# Substitutions in an antibody Fv against a PilZ domain-containing protein

The target is a PilZ domain-containing protein from Planctomycetota: MSEERRVSPRFGTNFPVTLYVDGNTFPANSINLSERGVCCETTEYFPSFTPVKITLDLPVKNETVEGFGIIVRVRNGMSAGAKGKTYLTSIHFDDIDSDERQKIATYLSVAGNINVG

The starting Fv, with VH and VL each numbered sequentially: VH: DVQLQESGPSLVKPSQTLSLTCSVTGDLSGELFDSWIRKFPGNRLEYMGYVFGSEIVHYNPSLKSRISITRDTSKNQYYLDLNSVTTEDTATYYCANFFQRYWGQGTLVTVSA VL: DIVLTQSPATLSVTPGNSVSLSCRASQSIQEFLHWYQQKSHESPRLLIKYASRRASGIPSRFSGSGSGTDFTLSINSVETEDFGMYFCQQRLTRPPTFGGGTKLEIK

All structures and binding effects here are computed, not measured, and may be mistaken.

## VL R53T and R54L

What happens when CDR-L2 gives up two arginines? The change is predicted to be harmless. VL Arg53 rests against target Phe68, a contact threonine drops, while position 54 makes no steady contact either way. The starting design remains the template, the best so far, on which the next variant is built.

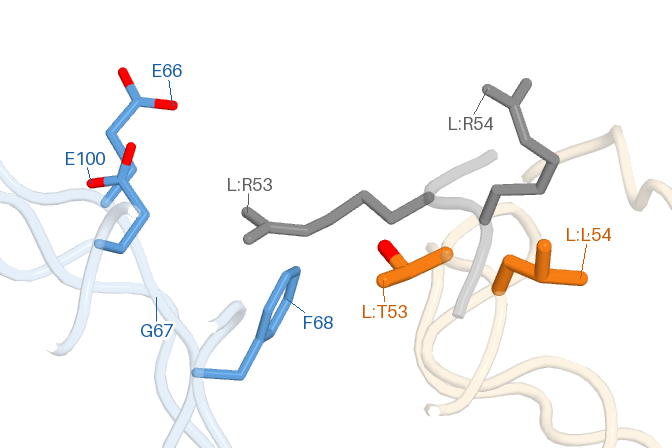
VL R53T and R54L near target Phe68, with old side chains gray, new ones orange and target residues blue. The close-ups each come from a single predicted structure, whose polar contacts are dashed; some don't hold up in repeat predictions, and the text doesn't count them.

## VH S29D and I56N

How do an acid in CDR-H1 and an amide in CDR-H2 fare? This variant is a better predicted binder and becomes the template. VH Asp29 keeps serine's backbone hydrogen bond to target Arg36 and adds a salt bridge, the likely benefit. VH Asn56 lies against target Phe49, as isoleucine did.

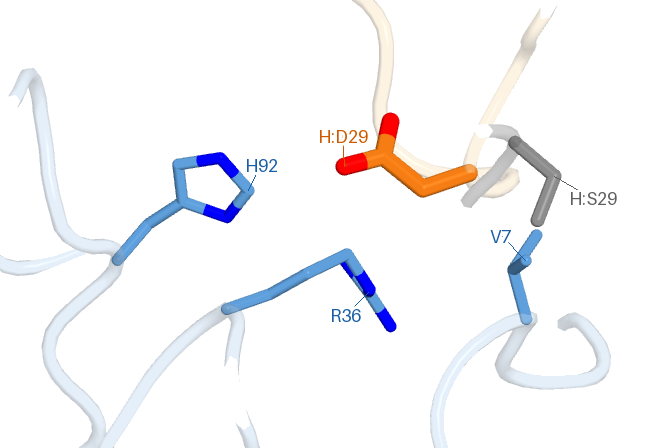
VH S29D with target Val7, Arg36 and His92.

## VH F52I and G53L

What if bulk moves one place along CDR-H2? The pair is predicted to be helpful and is carried forward. VH Phe52 touched target Phe49 and Val72. Now Ile52 covers Phe49, while Leu53 reaches Val72 where glycine made no contact. Two aliphatic side chains may fit this hydrophobic patch better than one ring.

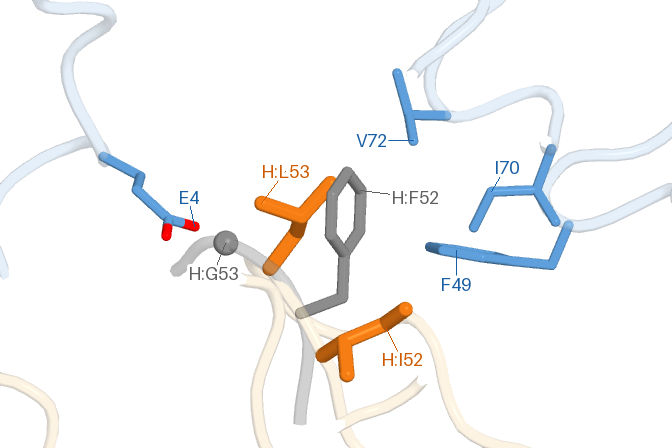
VH F52I and G53L with target Phe49, Ile70 and Val72.

## VH L32W and VL Y50W

Is there room for tryptophan in CDR-H1 and CDR-L2? The result is a far poorer predicted binder. VH Trp32 loses leucine's contact with target His92. VL Trp50 still meets target Phe68 but gives up tyrosine's packing and hydrogen bond with Asp94. Either loss could contribute.

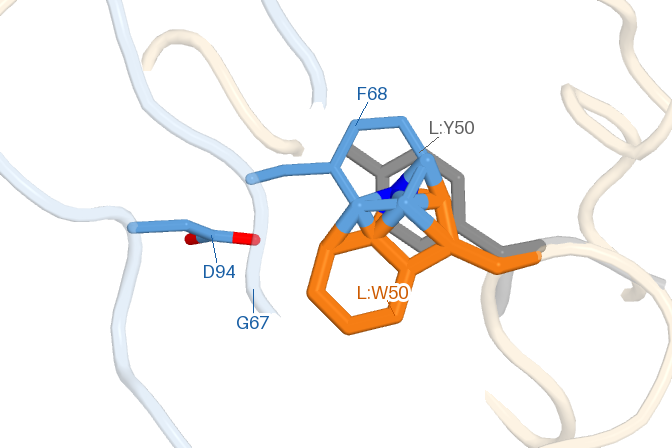
VL Y50W with target Phe68 and Asp94, the old binder laid onto the new pose.

## VL E31Q, R91S and T93S

What comes of removing two charges and a methyl group from CDR-L1 and CDR-L3? The set is predicted to be harmless, and the template stays. VL Gln31 retains contact with target Phe68 but loses glutamate's salt bridge to Lys53. Positions 91 and 93 contribute little contact before or after. The bridge may be dispensable, or offset by a new one from VH Arg101 to target Asp94.

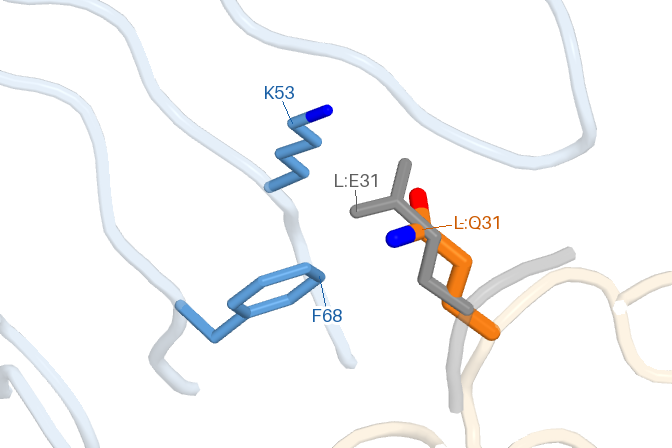
VL E31Q with target Lys53 and Phe68.

## VH F99K and VL K49N

Can CDR-H3 take a lysine while the VL framework loses one? Together these are predicted to be harmful. VH Lys99 gains hydrogen bonds to target His92 and the Phe93 backbone, but loses phenylalanine's packing on Ile70. VL Asn49 only leans on target Asp95, where lysine formed salt bridges to both Asp94 and Asp95. The new bonds apparently cannot replace the lost packing and charge pairing.

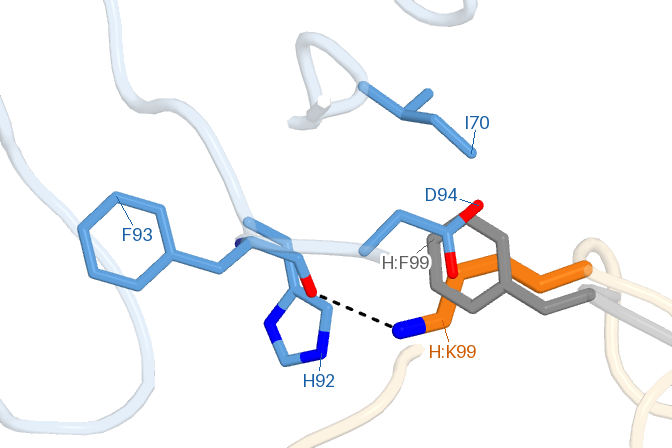
VH F99K with target Ile70, His92, Phe93 and Asp94.

## VH G30S and F99Y, VL Y50P

What follows when CDR-H3 gains a tyrosine, CDR-L2 trades one for proline, and CDR-H1 takes a serine? The variant is a poorer predicted binder. VH Tyr99 keeps phenylalanine's contacts and hydrogen-bonds to the target His92 backbone. However, VH Ser30 loses glycine's backbone bond to His92, and VL Pro50 only grazes target Phe68 and Asp94. The pose shifts too, so Tyr99 cannot be judged alone.

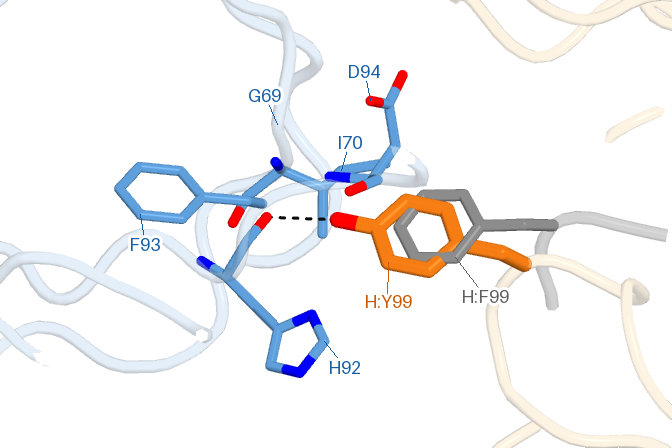
VH F99Y with target Ile70, His92, Phe93 and Asp94.

## VH S54D and VL E31G

How does adding an acid to CDR-H2 and removing one from CDR-L1 turn out? It is predicted to be harmful. VH position 54 has no steady partner before or after. VL Gly31 loses both target Lys53 and Phe68. Since the earlier glutamine variant kept Phe68 and was tolerated, packing here may matter more than charge.

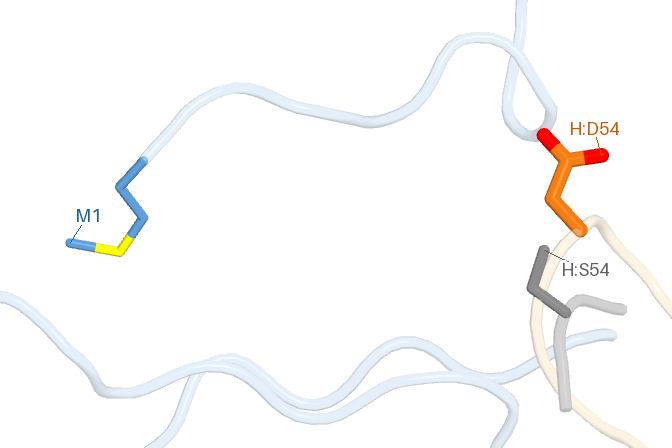
VH S54D with target Met1.

## VL F32Y, Y50F and L92Y

What if hydroxyl groups are redistributed across the VL loops? This gives a much poorer predicted binder. VL Phe50 retains tyrosine's packing but cannot hydrogen-bond to target Asp94. VL Tyr32 keeps target Pro51 and Phe68 but loses Val52, while VL Tyr92 gains a hydrogen bond to target Asp22, which leucine only brushed. Suspicion falls on the missing Tyr50 hydroxyl, though it is not isolated.

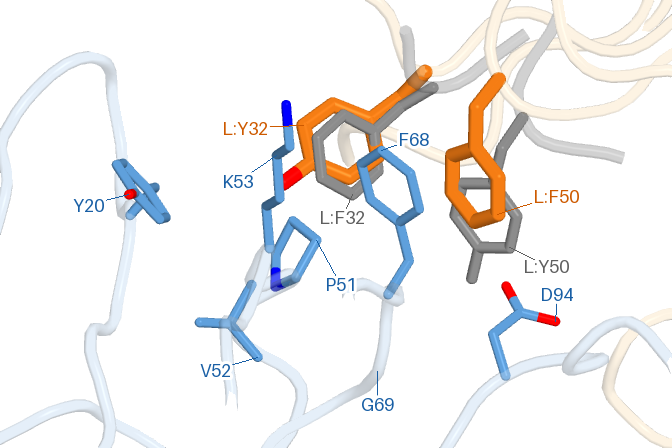
VL F32Y and Y50F with target Pro51, Val52, Phe68 and Asp94.

## VH G30D and L32G, VL K49R

What does moving a glycine within CDR-H1, adding an acid and swapping a framework base achieve? The combination is predicted to be helpful and becomes the template. VL Arg49 keeps lysine's salt bridges to target Asp94 and Asp95 and also packs against both.

VH positions 30 and 32 lose their contacts with target His92. In the shifted pose, however, VH Asp27 pairs with target Arg36 and VH Glu31 with Arg10. Glu31 also meets target Val72, which VH Leu53 leaves. The substitutions may work partly by repositioning the loop's existing acids.

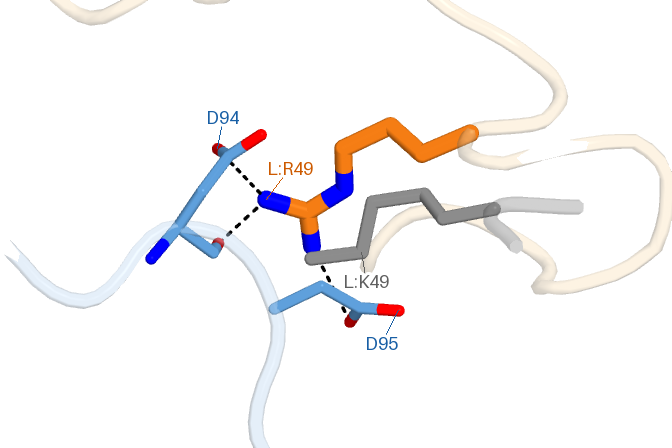
VL K49R with target Asp94 and Asp95.

## VH F33Q, VL L92G and R94A

Can CDR-H1 and CDR-L3 manage with smaller side chains? The trimmed variant is a poorer predicted binder. VH Phe33 spanned target Phe49, Ile70 and Val72, whereas glutamine merely skims His92. VL Gly92 hardly reaches target Pro51, where leucine packed, and VL Ala94 loses arginine's contact with Phe49. The pose moves, and leaving this hydrophobic surface less covered is a plausible cost.

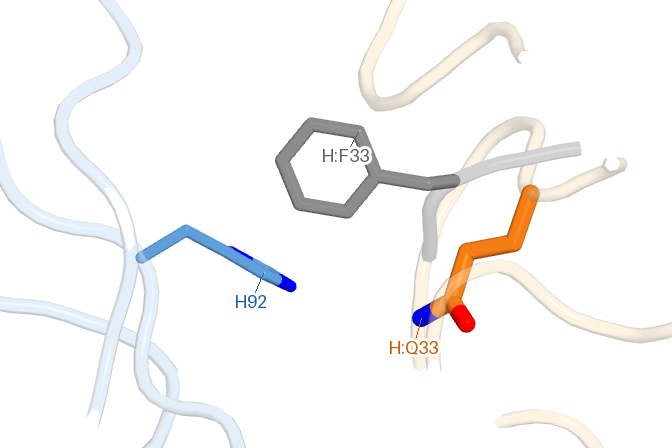
VH F33Q with target His92, the old binder laid onto the new pose.

## VH S54G and V57I

What about two CDR-H2 substitutions of one small group each? They are predicted to be harmful. Neither position has a steady target contact before or after, so direct contacts offer no explanation. The pose does shift, parting VH Glu31 from target Arg10 and Val72, and VH Phe33 from Phe49.

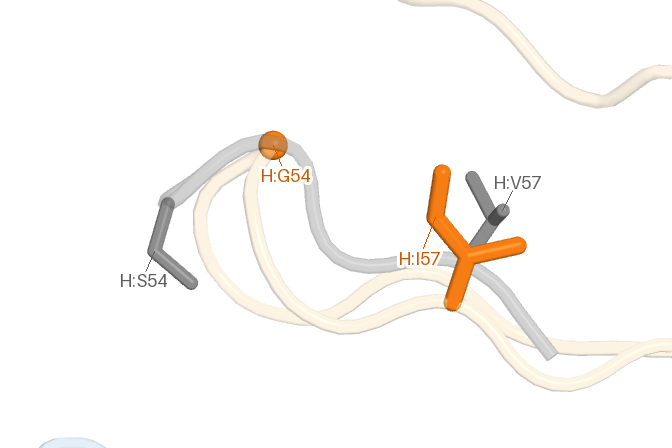
VH S54G and V57I, the old binder laid onto the new pose, with no target residue close enough to draw.

## VH S54G, VL R49K and T93S

What if lysine returns to the VL framework alongside two small loop changes? The outcome is a poorer predicted binder. VL Lys49 preserves both salt bridges but loses packing on target Asp94, and VH Asp27 loses its bridge to target Arg36. The other two positions have no steady contacts. Arginine may fit better, but S54G also appeared in the previous variant and could share the blame.

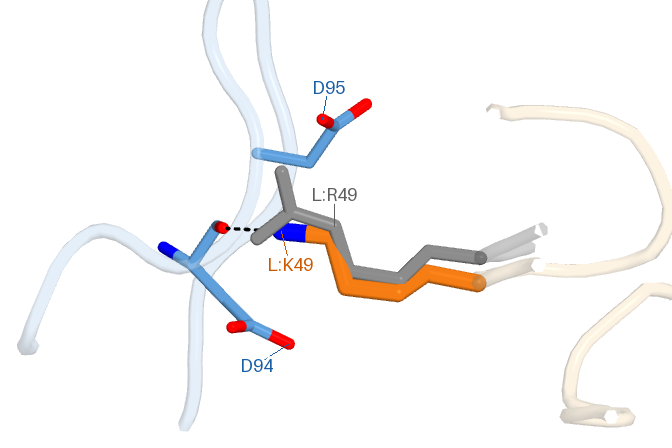
VL R49K with target Asp94 and Asp95.

## VH D29T, VL Y50F and R53F

How do less polar residues fare in CDR-H1 and CDR-L2? They are predicted to be very harmful. VH Thr29 still touches target Arg36 but loses aspartate's salt bridge there and its hydrogen bond to His92. VL Phe50 again lacks the bond to target Asp94. VL Phe53 keeps target Phe68 but forfeits the bridges that arginine makes to Asp95 and Asp97 in this template. The pose shifts, and packing seems a poor replacement for these polar links.

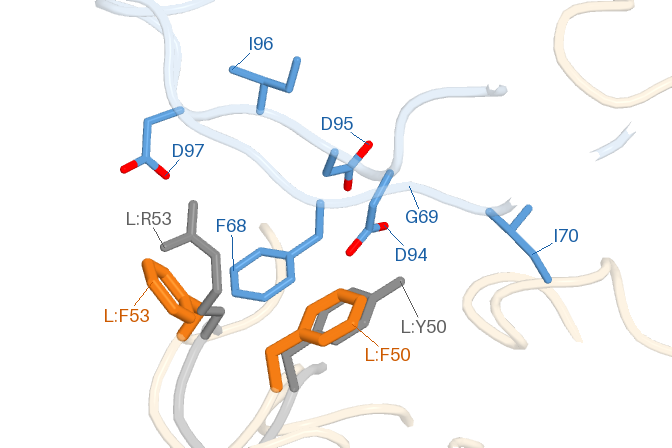
VL Y50F and R53F with target Phe68, Asp94, Asp95 and Asp97.

## VH D29E, F33W and I52W

What happens when three VH loop residues grow? The enlarged variant is a poorer predicted binder. VH Trp33 keeps phenylalanine's partners, and Trp52 adds target Phe49 to isoleucine's Val72 contact. Yet VH Glu29, despite its charge, scarcely reaches target Arg36. As the pose shifts, VH Asp27 and Glu31 lose their salt bridges too, suggesting that these acids need precise placement.

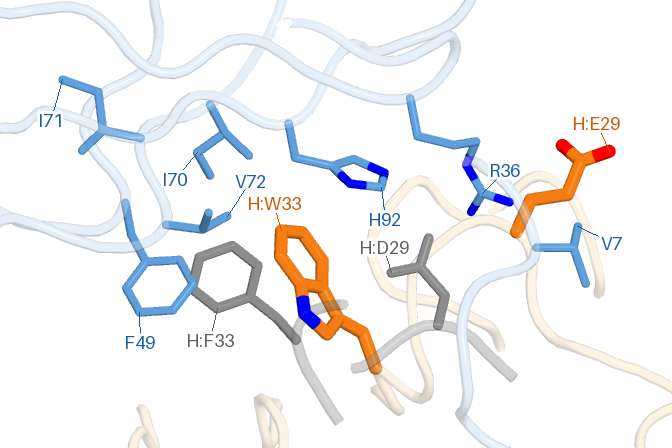
VH F33W and D29E with target Arg36, Phe49, Ile70 and Val72.

## What this target wants

The best design carries VH S29D, G30D, L32G, F52I, G53L and I56N with VL K49R. It is a far better predicted binder than the start, although its modelled interface is only moderately certain.

Its sequence is: VH: DVQLQESGPSLVKPSQTLSLTCSVTGDLDDEGFDSWIRKFPGNRLEYMGYVILSENVHYNPSLKSRISITRDTSKNQYYLDLNSVTTEDTATYYCANFFQRYWGQGTLVTVSA VL: DIVLTQSPATLSVTPGNSVSLSCRASQSIQEFLHWYQQKSHESPRLLIRYASRRASGIPSRFSGSGSGTDFTLSINSVETEDFGMYFCQQRLTRPPTFGGGTKLEIK

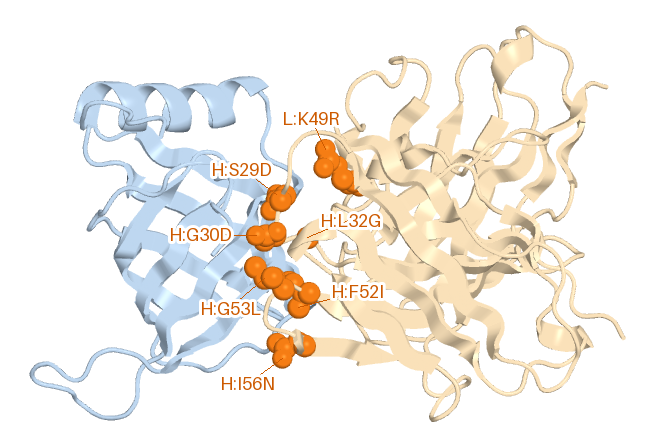
The final complex, with the target pale blue, the binder pale orange and side chains that differ from the start as orange spheres.

The predictions favor hydrophobic packing flanked by complementary charges, though every variant combined substitutions and individual roles remain inferences. VH Phe33, Tyr50, Ile52 and Phe99 cover the target patch of Phe49, Ile70 and Val72, while VL Phe32 and Leu92 meet Pro51. VL position 31 appears to need a side chain that reaches target Phe68, whether charged or not.

On one flank, the predictions favor acids at VH 27, 29 and 31 facing target Arg36 and Arg10, with the short aspartate at 29. On the other, they favor VL Arg49 and Arg53 facing target Asp94, Asp95 and Asp97, although Arg53 was dispensable in the starting design. VL Tyr50 supplies both a ring for Phe68 and a hydrogen bond for Asp94, and every variant replacing it was a poorer predicted binder.

The predictions argue against removing that tyrosine, stripping the hydrophobic contacts, or adding bulk that may displace the CDR-H1 acids. Even positions without a steady contact, such as VH 54, call for caution.